Mutating a minibinder against a Streptosporangiaceae histidine kinase

The binder covers a surface of this histidine kinase made of a loop near the start of the chain and a neighboring helix. Nonpolar side chains lie there among several positively charged ones. The target sequence shown may be just one domain of the protein.

Target: MQARDIAVKLPTVTIHDPVTRAVRVMTLARLPGLIVVDDDSRPRVVLPGTQVLRMTVPGAYQEDPALTRAIDEAHADLFWQERGELTVGDCLPHQPIKPATVALDATLLEVAALMARLRSPLVAVVDRTGILFGTITLDRLLTSMALAAPDD

Starting binder, 65 residues: SPENEEWDELLDDFERFKENPSEEMFAEMMDKYPEYEEFIEDLFFDFDPEFFLRSYAAYRRARGQ

Predicted structure:
């Protein structure tokens, strides 16, 4: 069984997408994270859900939790409206992080090893030209490995 | 992008389904988004497994599967 056999087509985002779309996609599609692709559908970065969450919270509030307790509901509404104007690209580092990718013919063990090493809940499966073929989530990987293991 | 627009439309359709559930909506979404069949099946199963099982059985009978 190869990576292509367990990959699923899932929604992705680009650096041009609003952070609000990234959150919407992740929550509605019940994803543990997101793959950020370029205009040619090539994976640029794989974001765990906690990294998507960090995009919604300004750095000052991440460094001082007391600031979050000071915000009343009216100010919180304006705060979230302003964060909705940022793009995914606005929140990523300037230097690209090598995305968590595997080839179509990667084995389940190779996928598992990559997820464990990178502590990533999902990986991108790419074809020979680097274009996204599909996605493997941790849940789908573990299910596939359990079904493949029952013999002895 | 056109793929993102299709995904956004799919998610909008599912939100409308959740507001007014109907068994016809599963079949309509499967027919409308043939490239995303596995995703749609998972989405409906996670929402309501019993509803999904009935809708999927009816969908398969209608298509001779």
């Amino acid at each position: 069984m190869q990576a292509r056999d367990i990959a699923v087509k899932l929604p992705t985002v680009t650096i041009h997408d609003p952070v609000t779309r990234a959150v919407r996609v992740m929550t509605l599609a019940r994803l543990p994270g997101l793959i950020v692709v370029d205009d040619d559908s090539r994976p640029r970065v794989v974001l765990p859900g906690t990294q998507v969450l960090r995009m919604t919270v300004p750095g000052a509030y991440q460094e001082d939790p007391a600031l979050t307790r000071a915000i009343d509901e009216a100010h919180a509404d304006l705060f979230w409206q302003e964060r909705g104007e940022l793009t995914v690209g606005d929140c990523l580092p300037h230097q690209p992080i090598k995305p968590a990718t595997v080839a179509l013919d990667a084995t389940l063990l190779e996928v598992a090893a990559l997820m464990a090493r990178l502590r990533s809940p999902l990986v991108a499966v790419v074809d020979r030209t680097g274009i996204l073929f599909g996605t493997i989530t941790l849940d789908r990987l573990l299910t596939s490995m359990a079904l493949a293991a029952p013999d002895d | 992008s056109p793929e993102n627009e299709e995904w956004d439309e799919l998610l909008d359709d599912f939100e409308r389904f959740k507001e007014n559930p109907s068994e016809e909506m599963f079949a309509e979404m499967m027919d409308k988004y043939p490239e995303y069949e596995e995703f749609i099946e998972d989405l409906f199963f996670d929402f309501d497994p019993e509803f999904f099982l009935r809708s999927y059985a009816a969908y398969r009978r209608a298509r001779g599967q």

The binder meets this surface mainly with its first and third helices. All structures and binding effects here come from calculation, not from experiment. Each mutant is compared with the baseline, meaning the best design so far.

1. What does W7Q do in the binder's first helix? Prediction: The calculation favors it. Trp7 lies against the target's Lys9, Leu10 and Pro11. Gln7 keeps only Pro11 of these, but adds hydrogen bonds to the target's Arg21 and the backbone of Thr12. Elsewhere, the binder's Glu3 forms a salt bridge with Lys9, while its Tyr36 and Glu38 settle against Leu10 and Val8, respectively. An exposed loop backbone offers polar partners, which may suit a flexible amide better than a bulky ring. W7Q enters the baseline.

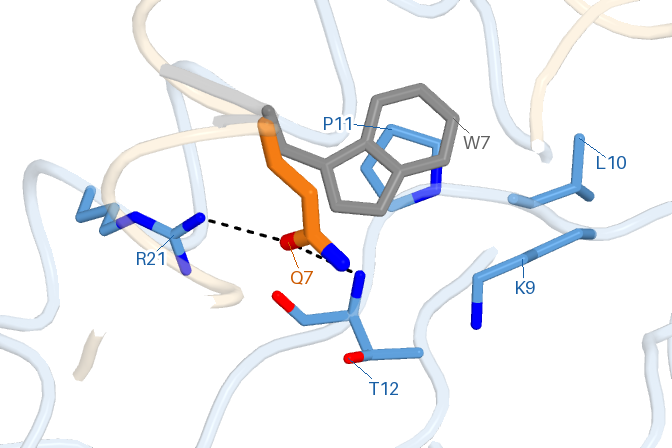
W7Q near the target's Lys9, Leu10, Pro11, Thr12 and Arg21, with the old side chain in gray, the new one in orange and target residues in blue. Dashes in these pictures mark polar contacts in a single prediction; only those that persist from model to model count as bonds in the text.

2. How does D46Q, in the third helix, compare? Prediction: It is neither favored nor disfavored. Asp46 rests against the target's Arg30 and forms a salt bridge with it. Neutral Gln46 keeps the contact without the charge pairing, which suggests that this bridge adds little. Asp46 stays.

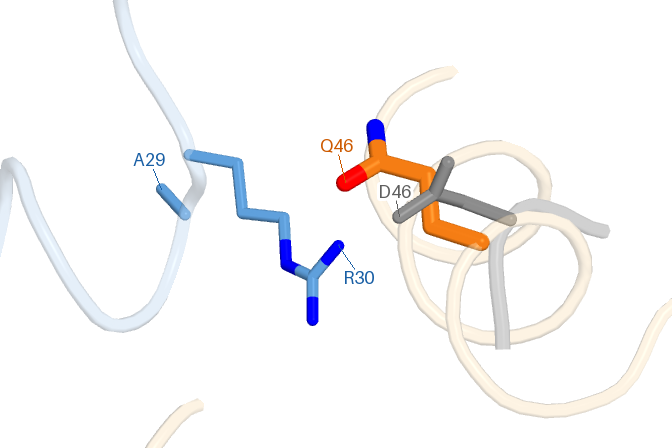
D46Q beside the target's Ala29 and Arg30.

3. What follows from N4Q, which lengthens an amide side chain in the first helix? Prediction: This mutant is favored. Asn4 hydrogen-bonds to the target's Asp17 and lies against Arg21. Gln4 trades Asp17 for a hydrogen bond to Thr12, stays against Arg21 and adds a backbone hydrogen bond with that arginine. The extra methylene probably lets the amide reach a better partner. The gain comes even though the binder's Tyr36 leaves Leu10 and its Asp46 loses the bridge to Arg30. The baseline now carries W7Q and N4Q.

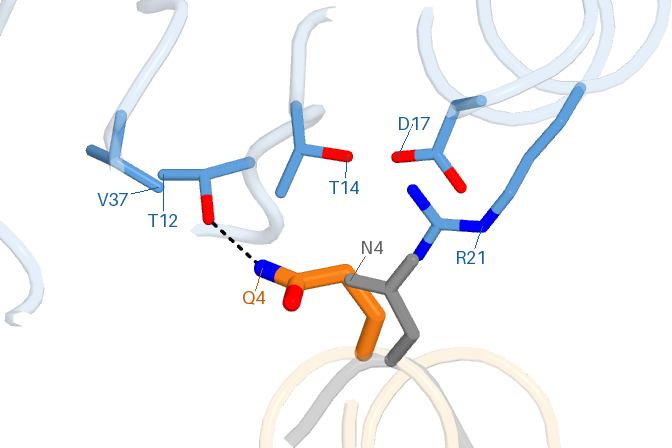
N4Q among the target's Thr12, Thr14, Asp17, Arg21 and Val37.

4. How does Q4I, a branched hydrocarbon at the same position, fare? Prediction: The calculation disfavors it. Ile4 still leans on the target's Arg21, but the hydrogen bonds that Gln4 makes with Thr12 and Arg21 are gone. Nonpolar contact alone seems a poor substitute at this polar spot, and Gln4 is kept.

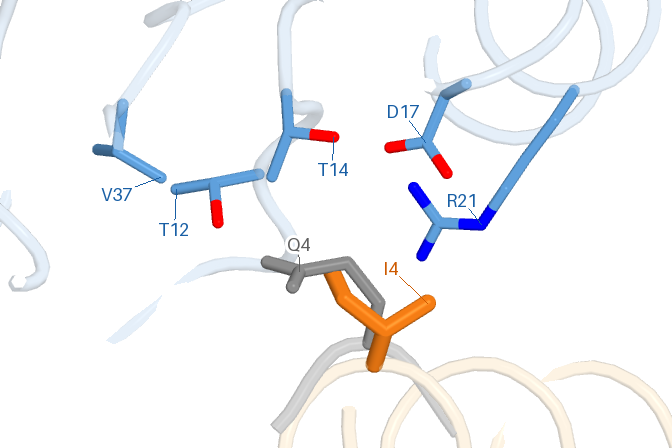
Q4I with the target's Thr12, Thr14, Asp17, Arg21 and Val37.

5. And Q4L, which branches one carbon farther out? Prediction: It is strongly disfavored. Leu4 only grazes the target's Thr12, Thr14, Asp17 and Arg21. Like isoleucine, it gives up the hydrogen bonds of Gln4, and it also loses the close fit against Arg21, which may explain the larger penalty. Gln4 remains.

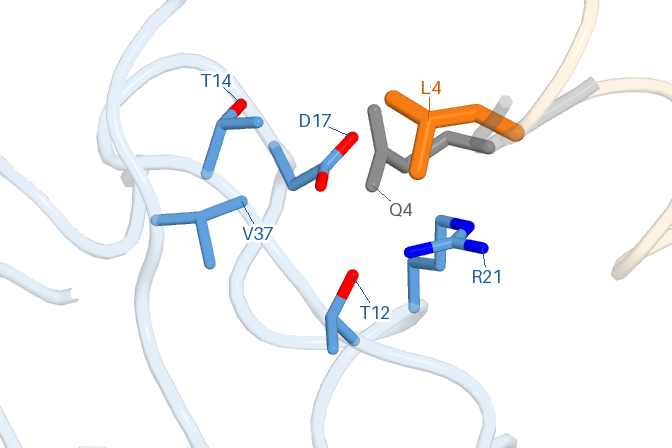
Q4L amid the target's Thr12, Thr14, Asp17, Arg21 and Val37.

6. What is the effect of E35D, in the binder loop before the third helix? Prediction: The calculation is indifferent. Glu35 and the shorter Asp35 both lie against the target's Lys9. With charge and contact preserved, length appears to matter little, and the baseline keeps Glu35.

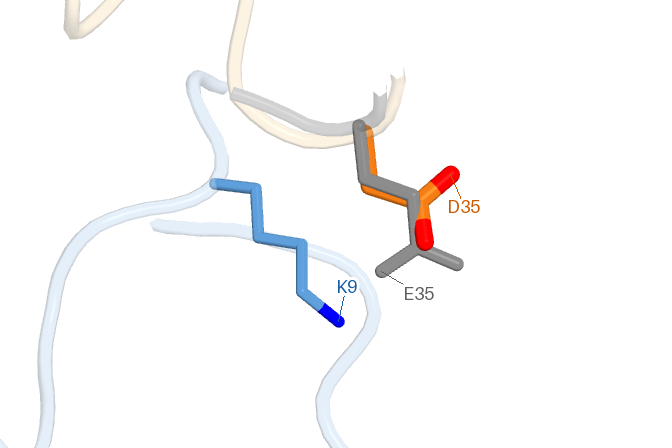
E35D next to the target's Lys9.

7. Where does D46S leave the design? Prediction: About level with the baseline. Asp46 sits against the target's Arg30, whereas the small, neutral Ser46 hardly reaches it. Even direct contact here seems dispensable. The mutation is not carried forward.

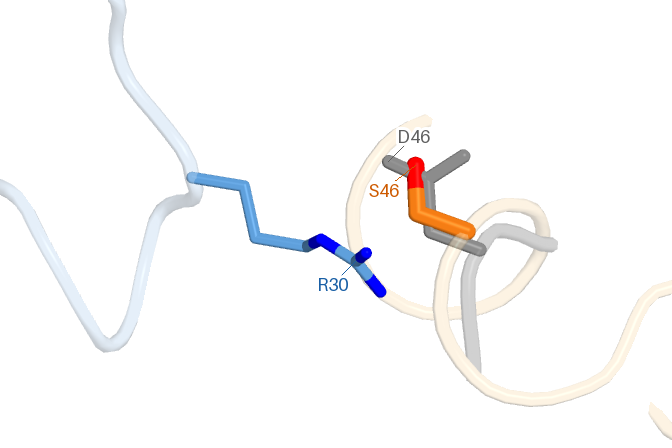
D46S and the target's Arg30.

8. What happens with D8Q, in the first helix? Prediction: The calculation disfavors this mutant by a wide margin. Asp8 presses against the target's Arg21 and forms a salt bridge with it, while Gln8 offers only a hydrogen bond. The binder's Gln4 also stops resting on Arg21 and touches Thr14 instead, and its Gln7 loses a hydrogen bond to Arg21. The carboxylate may hold the arginine where these neighbors can use it, so that removing the charge disturbs the whole cluster. Asp8 is retained.

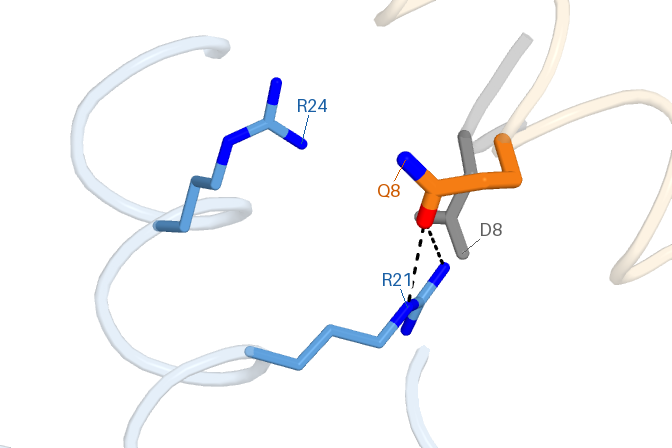
D8Q facing the target's Arg21 and Arg24.

9. How does the third helix respond to E38D? Prediction: Neither residue is favored over the other. In this baseline, Glu38 lies against the target's Val8. Asp38 does the same and also forms a salt bridge with Arg140. The added pairing brings no clear gain, perhaps because water competes well for surface charges. Glu38 stays.

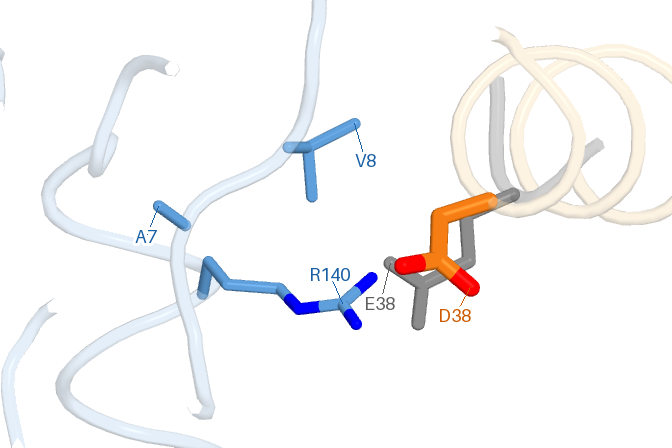
E38D near the target's Ala7, Val8 and Arg140.

10. What comes of D46E, which keeps the charge and adds reach? Prediction: The result is essentially unchanged. Asp46 touches the target's Arg30, and Glu46 adds a salt bridge to that contact. The binder's Asp8 also picks up a bridge to Arg24. Together they give no clear advantage, so the baseline stands.

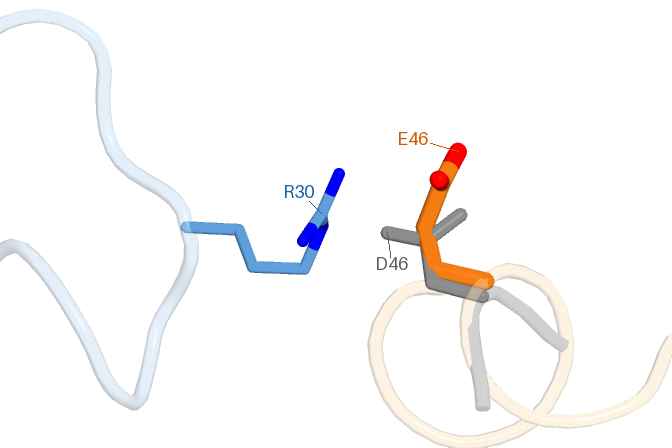
D46E alongside the target's Arg30.

11. What about F45R, which swaps an aromatic ring for a positive charge in the third helix? Prediction: The mutation is favored by the calculation. Neither Phe45 nor Arg45 makes lasting contact with the target, and the only new contact is between the binder's Gln4 and the target's Thr14. The contacts do not really explain this result, though an effect on the binder's own helix or surface is possible. F45R joins W7Q and N4Q in the baseline.

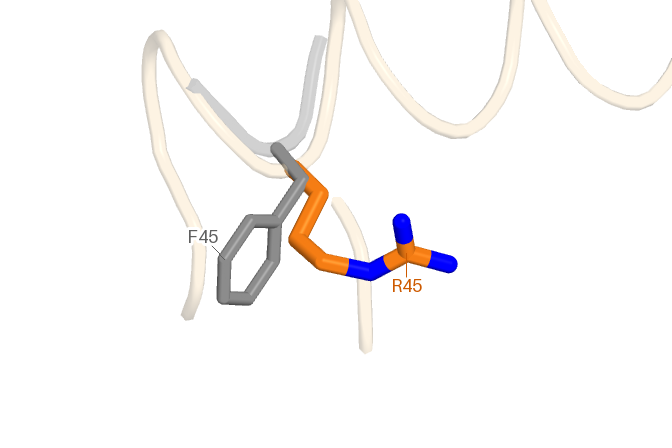
F45R, with no target residue close enough to be drawn.

12. How does Q7W, a return to the starting residue, fare in this background? Prediction: It is disfavored. Trp7 again spreads over the target's Lys9, Leu10 and Pro11, but lacks the hydrogen bond from Gln7 to the Thr12 backbone. The binder's Glu3 loses its salt bridge to Lys9, although its Gln4 gains a hydrogen bond to Arg21. This mirrors the first mutant, and suggests that the backbone bond and the Lys9 pairing are worth more than the ring's broader contact. Gln7 is kept.

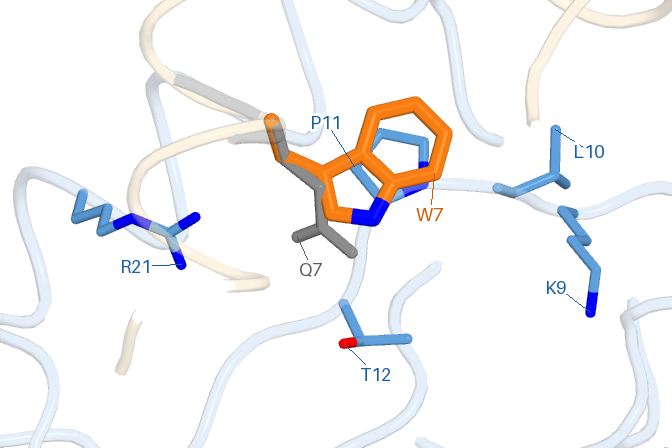
Q7W by the target's Lys9, Leu10, Pro11, Thr12 and Arg21.

13. What does D12E change in the first helix? Prediction: The calculation shows no real preference. Asp12 forms a salt bridge with the target's Arg24, whereas the longer Glu12 merely brushes it. This pairing apparently matters less than the one between the binder's Asp8 and Arg21. Asp12 remains.

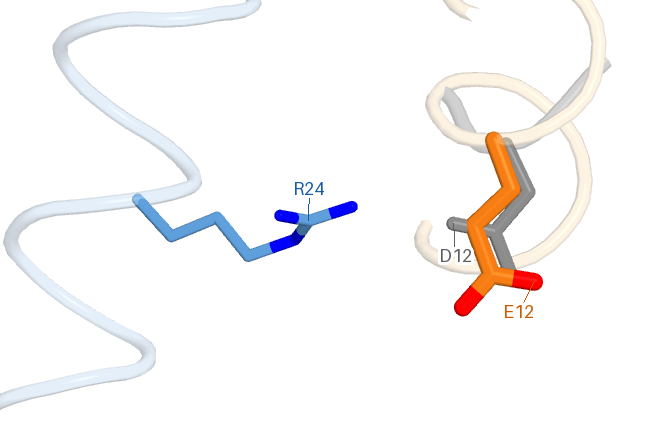
D12E opposite the target's Arg24.

14. How does D46Q compare now that the baseline includes N4Q and F45R? Prediction: Once more it is neither favored nor disfavored. Here Asp46 has its salt bridge to the target's Arg30, and Gln46 replaces it with simple contact. The binder's Asp42 also loses a bridge to Arg140. Neither pairing seems essential, and the baseline is unchanged.

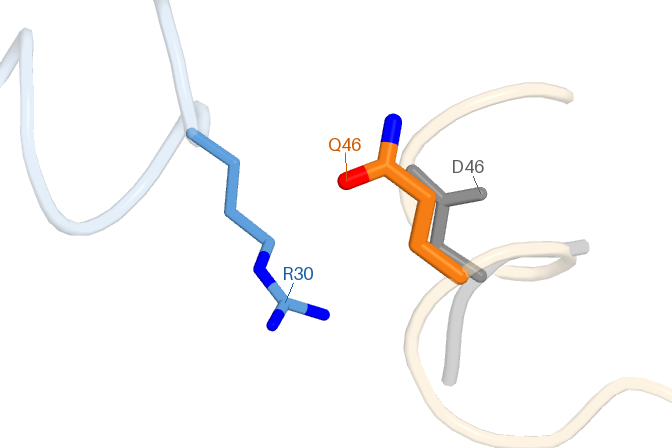
D46Q in the later baseline, with the target's Arg30.

15. And E38D, with Arg45 in place? Prediction: The two designs come out about even. Glu38 and Asp38 both rest on the target's Val8, and this time the aspartate forms no bridge to Arg140. The binder's Gln4 loses touch with Thr14 at no evident cost, which makes that contact an unlikely explanation for the gain from F45R. Glu38 is retained.

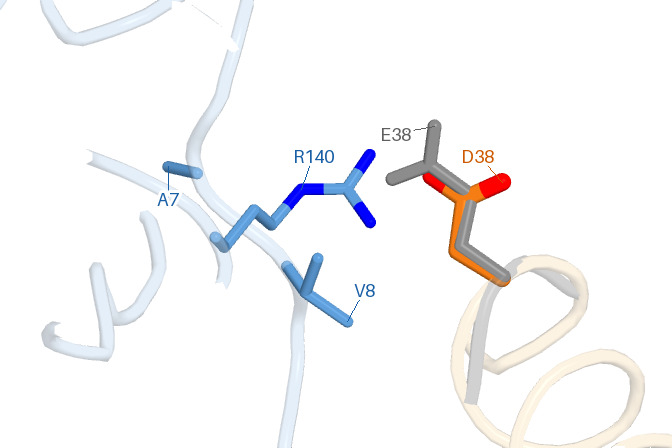
E38D in the later baseline, with the target's Ala7, Val8 and Arg140.

16. What does reversing the charge with E38R do? Prediction: The calculation leans neither way. Arg38 keeps the contact that Glu38 makes with the target's Val8 and adds hydrogen bonds to the backbone of Asp5 and Ala7. It also brings a positive charge close to the target's Arg140. The new bonds and the repulsion may cancel, or the position may simply be tolerant. Glu38 stays.

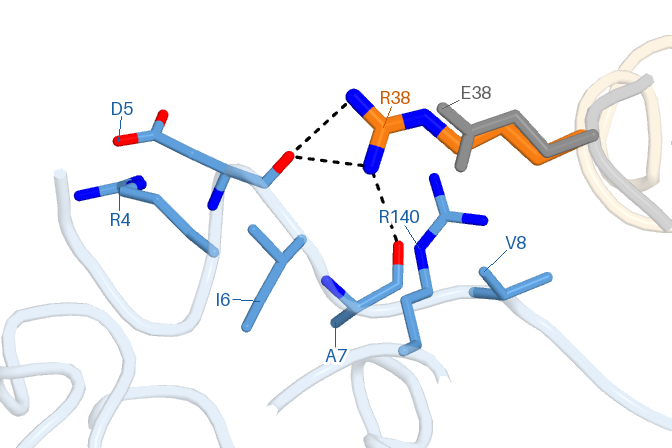
E38R among the target's Arg4, Asp5, Ile6, Ala7, Val8 and Arg140.

The best design overall carries N4Q, W7Q and F45R. The calculation favors it strongly over the starting binder and models its interface with confidence.

Final binder: SPEQEEQDELLDDFERFKENPSEEMFAEMMDKYPEYEEFIEDLFRDFDPEFFLRSYAAYRRARGQ

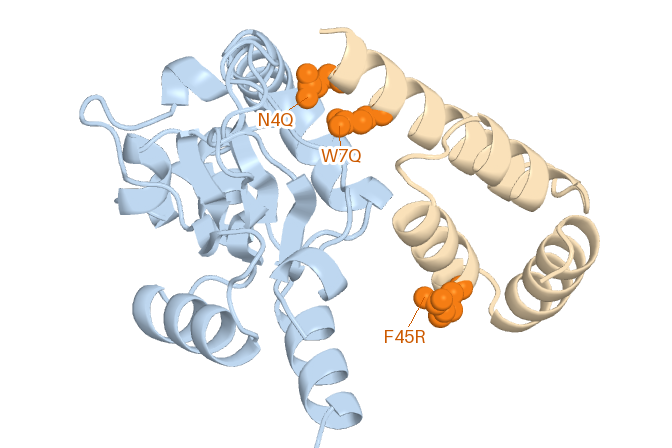
The whole final complex, with the target in pale blue, the binder in pale orange and the side chains that differ from the start as orange spheres.

What does this target want from a binder? The predictions favor a polar cluster on the first helix, facing the target's Thr12 and Arg21. That means glutamine at binder position 4 to hydrogen-bond with both, glutamine at 7 to reach the Thr12 backbone, and aspartate at 8 to pair with Arg21. They disfavor isoleucine and especially leucine at 4, tryptophan at 7, and a neutral amide at 8.

Beside this cluster, the binder's Leu11 covers the target's Val25 and Leu28, and its Phe39 covers Leu10, Pro11 and Ala29. These nonpolar contacts appear in both the starting and final models, but neither residue is mutated, so their importance is untested. Arginine is favored over phenylalanine at 45, for reasons the interface does not reveal. Binder positions 12, 35, 38 and 46 tolerate every substitution tried, and extra salt bridges to the target's Arg24, Arg30 or Arg140 bring no clear gain in predicted binding.